# Editing a minibinder against UPF0235 protein SAMN07250955_101121

The target was UPF0235 protein SAMN07250955_101121, from Alphaproteobacteria.

Target sequence: MTTGPIEVRAGHVLLHLKVTPKARKAEIGGLISDAQGRPRLVVKVTAPPDQGKANAAVLAALAARLGLAISRLELVRGTTAREKTVEIEAEPQLIATALGLDVE

Starting binder: MSEEERRKLRKARRLTKTLLGLIADRAEQPGASPASILAVIENFFNMLAPEDRPYVALVHKENAGDRLHRDLYEIFVRLLREAAERAARQ

The two are predicted to dock like this:
Amino acid sequence: MTTGPIEVRAGHVLLHLKVTPKARKAEIGGLISDAQGRPRLVVKVTAPPDQGKANAAVLAALAARLGLAISRLELVRGTTAREKTVEIEAEPQLIATALGLDVE
Amino acid sequence: MSEEERRKLRKARRLTKTLLGLIADRAEQPGASPASILAVIENFFNMLAPEDRPYVALVHKENAGDRLHRDLYEIFVRLLREAAERAARQ
């Protein structure tokens, strides 16, 4: 089942992102549609895109926003792309509530 | 090596990579210092459940004779020392 940038799987959630590295301010929020029409959660990080810095910043920012141990998050798609997917071991409603998204 | 041990190793490598990315980012910012690098490390460990902390997991496996976890720990300590030394020049 897919609800906005949240895609529910058995035992975990996939969260689809559009990441902006080197942003002036770190920020999570807002939705944008990709070329296929999939909504993606906008994540801005101040870290540059190189050497995994932006990826690490994205995971840390999401873990903090969701109140989850960072070990429950894994970048599973888009290691070198701005369109990324993070796998999260958590209930979809917890994620949706923390991000201000509608799971229905 | 059992499948459970392989899974824990993949997790440890993944978490170490994330920590190194956070350290590298902070070390390249103006005003970086050994104290600011240590703060990044402490904040990262505070974001882990106790049983998932790479340092604790590596120390635990050292007593069980897991050489790969010990090697990862030694690399981790070396990289932390190098990052702290780089920060001290700023």
């Amino acid at each position: 089942m897919t609800t906005g940038p949240i895609e529910v799987r058995a035992g975990h959630v996939l969260l689809h992102l559009k990441v902006t590295p080197k942003a002036r301010k770190a920020e999570i929020g807002g939705l944008i549609s990709d070329a296929q029409g999939r909504p993606r959660l906008v994540v801005k990080v101040t870290a540059p895109p190189d050497q995994g810095k932006a990826n690490a910043a994205v995971l840390a920012a999401l873990a903090a926003r969701l109140g989850l141990a960072i070990s429950r998050l894994e970048l599973v798609r888009g290691t070198t792309a701005r369109e990324k997917t993070v796998e999260i071991e958590a209930e979809p409603q917890l994620i949706a509530t923390a991000l201000g998204l509608d799971v229905e | 090596m059992s499948e459970e041990e392989r899974r824990k190793l993949r997790k440890a490598r993944r978490l170490t990579k994330t920590l190194l990315g956070l350290i590298a980012d902070r070390a390249e910012q103006p005003g970086a210092s050994p104290a600011s690098i240590l703060a990044v490390i402490e904040n990262f460990f505070n974001m882990l459940a106790p049983e998932d902390r790479p340092y604790v997991a590596l120390v635990h496996k050292e007593n069980a004779g897991d050489r790969l976890h010990r090697d990862l720990y030694e690399i981790f300590v070396r990289l932390l020392r190098e990052a702290a030394e780089r920060a001290a020049r700023q």

All structures and outcomes here came from computation, and none was measured in an experiment.

## Mutant 1: positions 11, 25 and 69

Changing lysine 11 to arginine, aspartate 25 to histidine and histidine 69 to leucine in the binder strengthened predicted binding. On helix 1, Lys11 had only grazed target Ser71, whereas Arg11 hydrogen-bonded to its backbone and formed a salt bridge with target Glu89. His25 kept the aspartate's packing against target Ala47 and Lys53 and added a hydrogen bond to Thr46.

The backbone of binder Ala49 also gained a hydrogen bond to target Ser71, while position 69, on helix 4, made no lasting contact. The new polar links plausibly helped, though no edit was tested alone. This mutant became the incumbent, the design to beat.

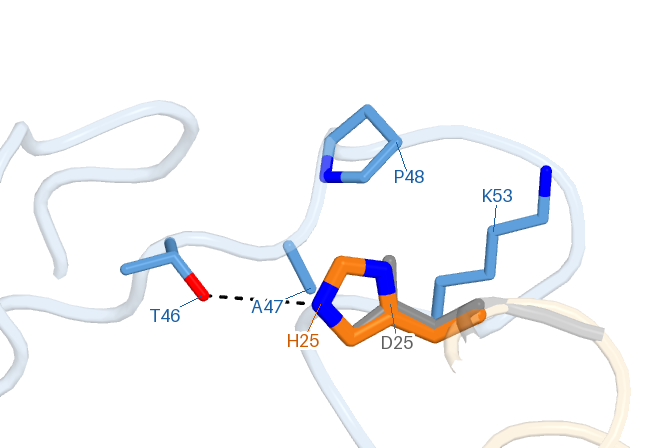
Aspartate 25 to histidine beside target Thr46, Ala47, Pro48 and Lys53, with the old side chain gray, the new one orange and target residues blue. These views use one predicted model apiece and draw its polar contacts as dashes; the text goes by what most predictions agree on, which may be fewer bonds.

## Mutant 2: positions 14 and 25

Consider arginine 14 to histidine with histidine 25 to isoleucine, which worsened modelled binding. His14, on helix 1, hydrogen-bonded to target Glu74 but lacked the arginine's salt bridge to it and its bond to the Leu73 backbone. Ile25, with no polar side-chain atoms, gave up the bond to target Thr46. Binder Leu22 and Met47 also slipped off target Ala60, so the cost may have been spread widely. The incumbent stayed.

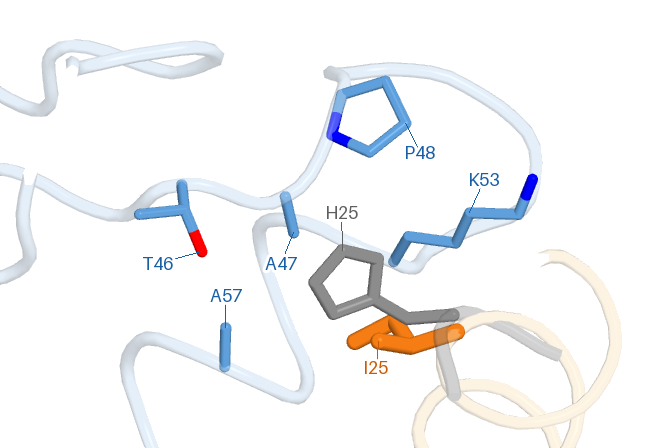
Histidine 25 to isoleucine near target Thr46, Ala47 and Lys53.

## Mutant 3: positions 14, 15 and 48

With arginine 14 to isoleucine, leucine 15 to tyrosine and leucine 48 to asparagine, predicted binding weakened sharply. No reliable pose emerged, leaving only the old contacts as clues. Isoleucine could not replace Arg14's salt bridge, and tyrosine may have been too large where Leu15 met target Ile70 and Ser71. Leu48, in a binder loop, had only brushed the target. All three edits were dropped.

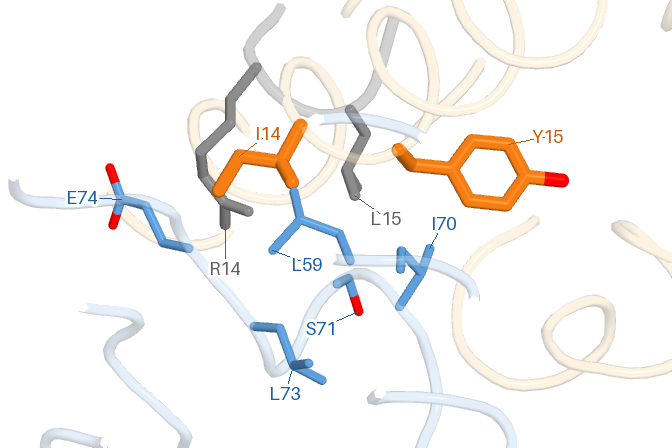
Arginine 14 to isoleucine and leucine 15 to tyrosine, with target Ile70, Ser71, Leu73 and Glu74.

## Mutant 4: positions 11 and 56

When the binder took on arginine 11 to lysine and valine 56 to methionine, its predicted engagement was greatly enhanced. The contacts did not explain why. The restored Lys11 simply rested against target Ser71, without the arginine's hydrogen bond or salt bridge, and position 56, on helix 3, had no stable target contact before or after. Methionine might have improved the binder's internal packing, but its effect was not isolated. Both edits entered the incumbent.

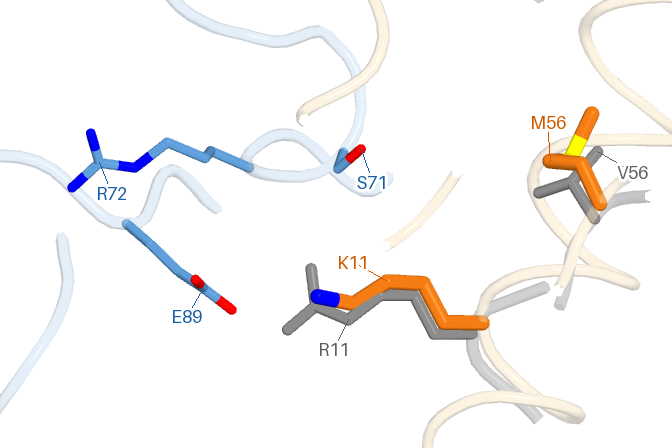
Arginine 11 to lysine and valine 56 to methionine, with target Ser71, Arg72 and Glu89.

## Mutant 5: positions 18 and 25

For binding, the mutant with threonine 18 to phenylalanine and histidine 25 to tyrosine was predicted to be badly impaired. It could not be placed with confidence and was discarded. Binder Thr18 had sat against target Ala56, and His25 against Ala47 and Lys53. Two larger rings on this face of helix 1 may have held it away from the target.

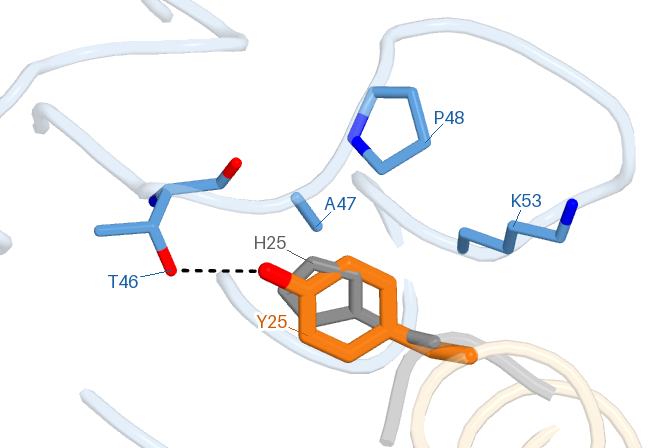
Histidine 25 to tyrosine beside target Thr46, Ala47, Pro48 and Lys53.

## Mutant 6: positions 14 and 24

Changing arginine 14 to glutamine and alanine 24 to lysine greatly weakened computed binding. Neutral Gln14 still touched target Glu74 but lost the salt bridge and the bond to the Leu73 backbone. Lys24 lay against target Lys53, as the alanine had, possibly bringing like charges too close. Binder Arg10 picked up a salt bridge to Glu74, and binder Asp52 settled against target Ser71, but the incumbent remained well ahead.

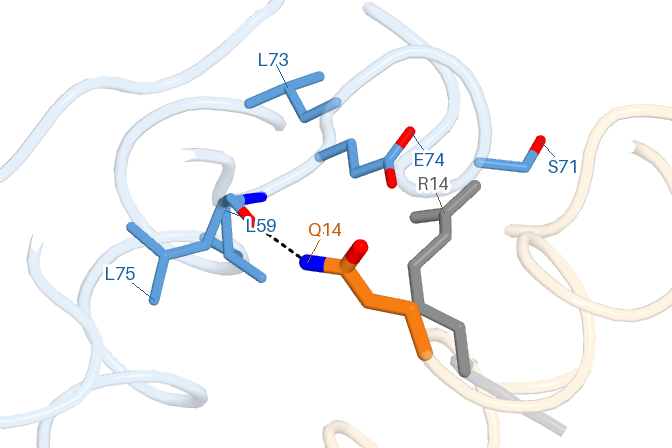
Arginine 14 to glutamine near target Ser71, Leu73 and Glu74.

## Mutant 7: positions 11, 14 and 22

Consider lysine 11 to threonine, arginine 14 to tyrosine and leucine 22 to asparagine, which made predicted binding far worse and gave no trustworthy pose. The edits removed two positive charges from helix 1, including the partner of target Glu74. They also put a polar amide where Leu22 had covered target Ala56 and Ala60, probably a poor match for those methyl groups. None was kept.

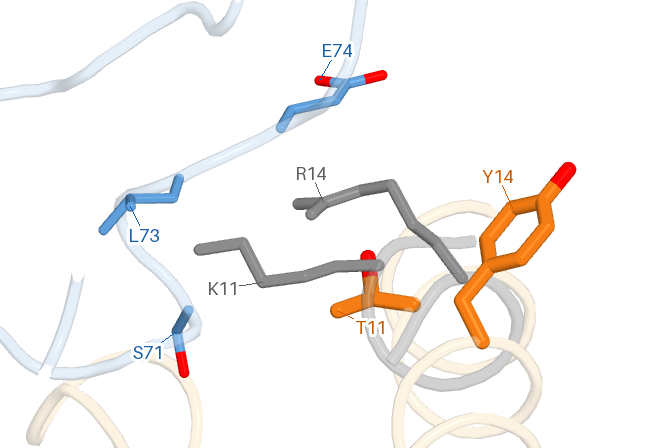
Arginine 14 to tyrosine and lysine 11 to threonine, laid onto the incumbent's pose beside target Ser71, Leu73 and Glu74.

## Mutant 8: positions 11, 25 and 68

With lysine 11 to arginine, histidine 25 to aspartate and leucine 68 to phenylalanine, modelled binding fell steeply. Arg11 regained its salt bridge to target Glu89, but Asp25 lacked the bond to target Thr46, and binder Met47 lost touch with target Ala60. Position 68, on helix 4, had no lasting target contact, though the larger ring could have disturbed the fold. The incumbent held.

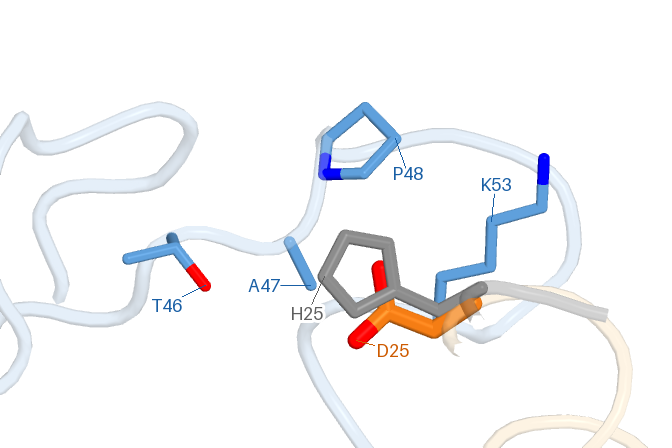
Histidine 25 to aspartate beside target Thr46, Ala47, Pro48 and Lys53.

## Mutant 9: positions 24 and 85

Once the binder took on alanine 24 to glycine and glutamate 85 to alanine, its expected engagement improved. Losing the methyl group left Gly24 only skimming target Lys53, and position 85, on helix 4, made no steady contact in either form. Glycine usually destabilizes a helix, and the contacts offered no clear reason for the gain. Both edits were carried forward.

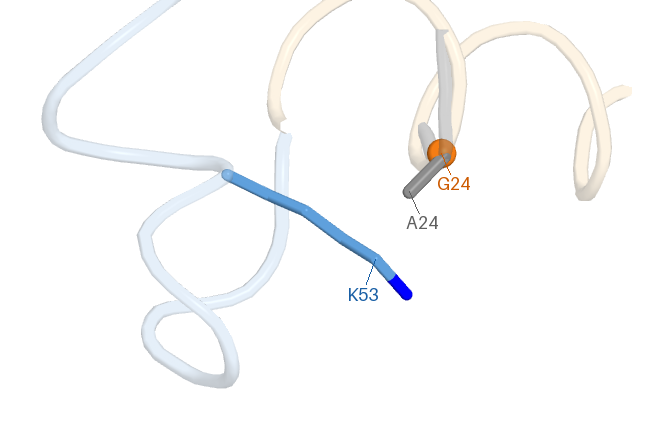
Alanine 24 to glycine next to target Lys53.

## Mutant 10: positions 8 and 62

In predicted binding, the mutant with lysine 8 to methionine and glutamate 62 to glutamine was severely impaired. Neither position, on helices 1 and 3 respectively, held onto the target before or after. Yet binder Leu15 came off target Ile70, and binder Ala49 lost its backbone bond to target Ser71. Removing the charges may have shifted the binder indirectly. The pair was set aside.

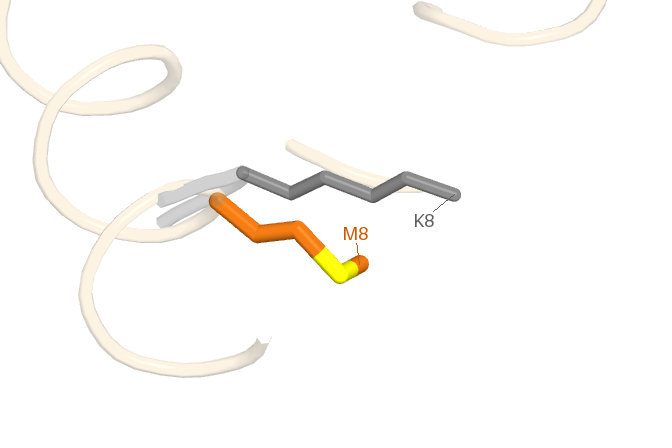
Lysine 8 to methionine, with no target residue near enough to draw.

## Mutant 11: positions 11, 28 and 49

Changing lysine 11 to tyrosine, glutamate 28 to tyrosine and alanine 49 to glutamate greatly weakened predicted binding, leaving the pose uncertain. Glu28, on helix 1, had formed a salt bridge with target Lys53 that tyrosine could not reproduce. Binder Lys11 and Ala49 had both met target Ser71, where bulkier replacements may have fitted poorly. The incumbent was unchanged.

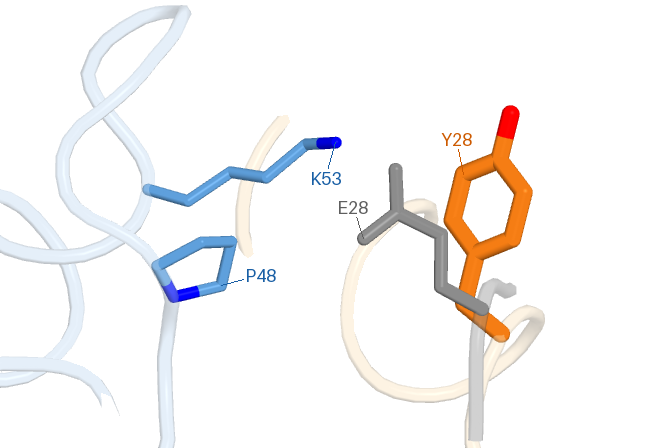
Glutamate 28 to tyrosine, laid onto the incumbent's pose near target Pro48 and Lys53.

## Mutant 12: positions 28 and 52

Consider glutamate 28 to leucine with aspartate 52 to glutamine, which made computed binding much worse. No dependable complex was obtained. Both edits removed an acid with a target partner: Glu28 had paired with Lys53, and Asp52, on helix 3, had hydrogen-bonded to Ser71. Disturbing both links probably loosened the interface, and neither edit was retained.

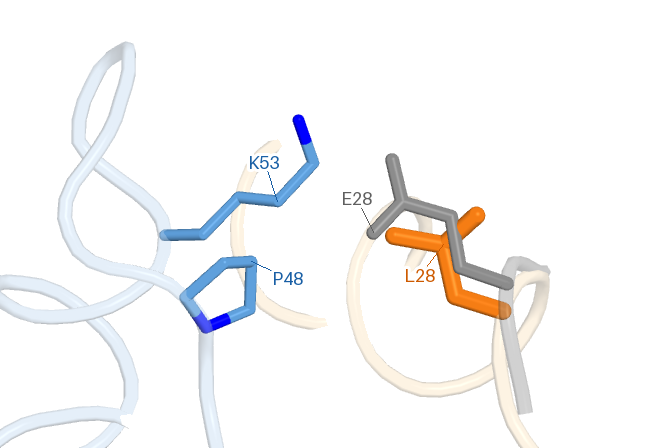
Glutamate 28 to leucine near target Pro48 and Lys53.

## Mutant 13: positions 14, 25 and 49

With arginine 14 to histidine, histidine 25 to arginine and alanine 49 to asparagine, predicted binding dropped far below the incumbent's. Without a reliable pose, the reasons were conjecture. Shorter, mostly neutral histidine was a poorer partner for target Glu74, Arg25 may have repelled target Lys53, and Asn49 could have altered the loop beside target Ser71. The mutant was dropped.

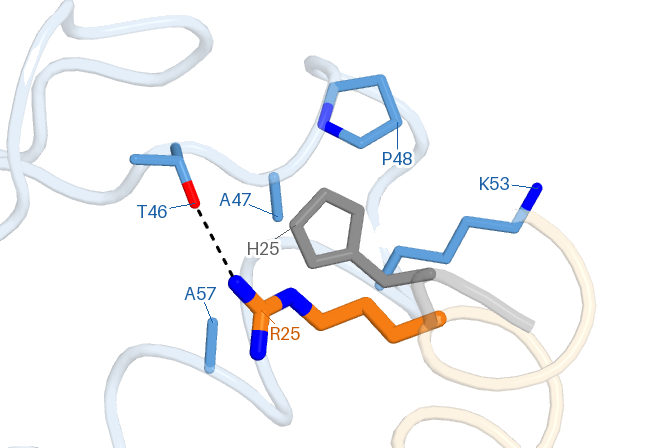
Histidine 25 to arginine near target Thr46, Ala47 and Lys53.

## Mutant 14: positions 25, 41 and 43

When the binder took on histidine 25 to tryptophan, isoleucine 41 to valine and asparagine 43 to threonine, its modelled engagement was heavily impaired. The contacts did not account for this. Trp25 kept the bond to target Thr46 and extended its packing to Thr46 and Pro48, while binder Lys11 gained a bond to the target's Ser71 backbone. Positions 41 and 43 made no stable target contact, but their edits may have unsettled helix 2. The incumbent stayed.

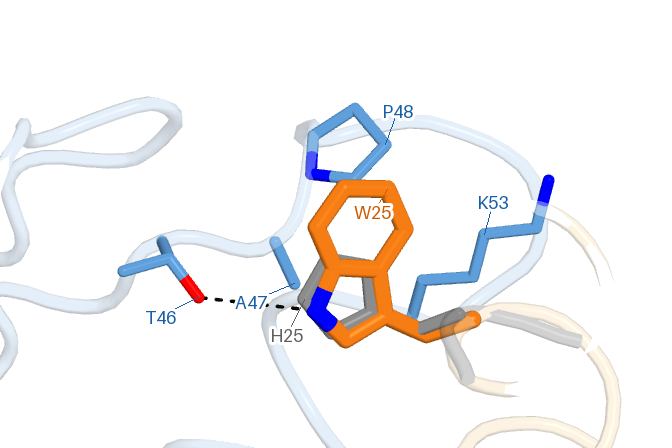
Histidine 25 to tryptophan beside target Thr46, Ala47, Pro48 and Lys53.

## Mutant 15: positions 24 and 44

For binding, the mutant with glycine 24 to glutamate and phenylalanine 44 to tryptophan was predicted to be far weaker. It had no convincing pose and was not kept. Phe44, on helix 2, had made a hydrophobic contact with target Ile70, where tryptophan may have been too bulky. Glu24 might have attracted target Lys53, but its contribution could not be separated.

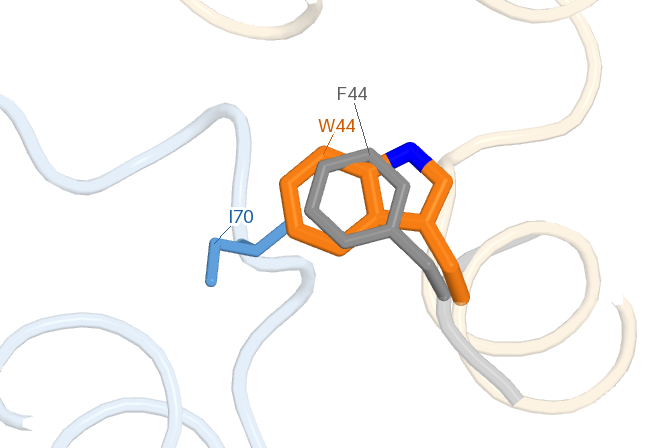
Phenylalanine 44 to tryptophan next to target Ile70.

## Mutant 16: positions 4, 11 and 48

Changing glutamate 4 to arginine, lysine 11 to arginine and leucine 48 to valine strengthened predicted binding. Where Lys11 had leaned on target Ser71, Arg11 again bonded to its backbone and paired with target Glu89. Val48 still brushed target Ile70 and Ser71 but no longer Ala69, and position 4 made no lasting contact. Arg11's links may have helped, though mutants 4 and 8 showed that arginine here guaranteed nothing. All three edits joined the incumbent.

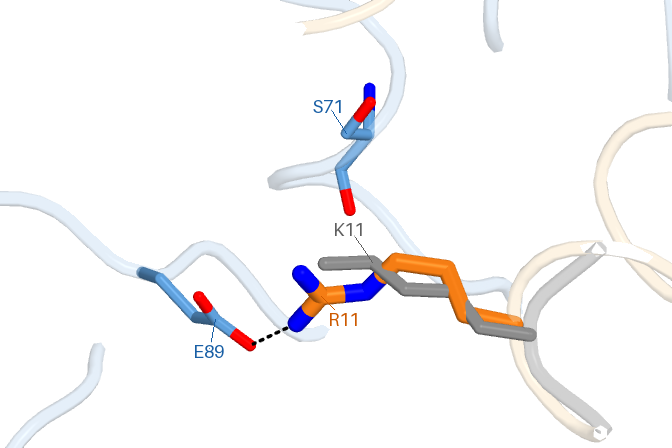
Lysine 11 to arginine with target Ser71 and Glu89.

## Mutant 17: positions 22, 28 and 49

Consider leucine 22 to valine, glutamate 28 to lysine and alanine 49 to phenylalanine, which greatly worsened expected binding and left the placement unresolved. Shorter Val22 may have fallen short of target Ala56 and Ala60, while Lys28 probably turned attraction to target Lys53 into repulsion. Phe49 also added bulk to the loop that had met target Ser71. The incumbent stood.

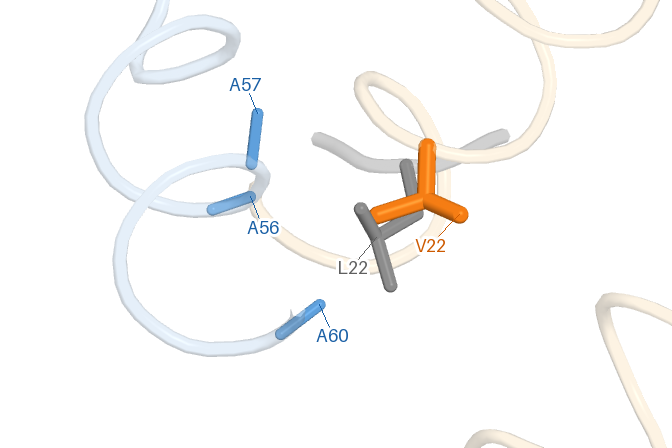
Leucine 22 to valine, laid onto the incumbent's pose beside target Ala56, Ala57 and Ala60.

## What this target wants from a binder

The best design was mutant 16, with a confidently modelled interface and far better predicted binding than the start. It carried Arg4, Arg11, Gly24, His25, Val48, Met56, Leu69 and Ala85 in place of the original residues.

Final binder: MSERERRKLRRARRLTKTLLGLIGHRAEQPGASPASILAVIENFFNMVAPEDRPYMALVHKENAGDRLLRDLYEIFVRLLREAAARAARQ

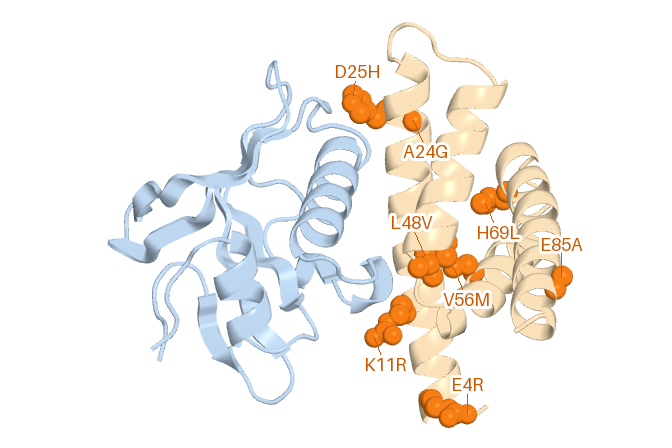
The final complex, with the target pale blue, the binder pale orange and side chains that differ from the start as orange spheres.

The predictions favored a largely hydrophobic center flanked by polar links. In the center, binder Thr18 and Leu22 covered target Ala56, Leu22 and Met47 met Ala60, and Leu15, Phe44 and Met47 gathered around Ile70, with Met47 adding a backbone-to-backbone hydrogen bond. On one flank, they favored histidine at binder position 25 for target Thr46 and an acid at 28 for Lys53. On the other, they favored arginine at 14 for target Glu74, with Asp52 and the Ala49 backbone bonding to target Ser71. Position 11 suited lysine or arginine, depending on the accompanying edits.

Because edits always came in groups, these preferences remain inferences. The predictions argued against removing the charge at binder positions 14 or 28, placing positive residues near target Lys53, shortening Leu22, or crowding the center with larger rings. They also favored care away from the interface, where edits could be costly without touching the target.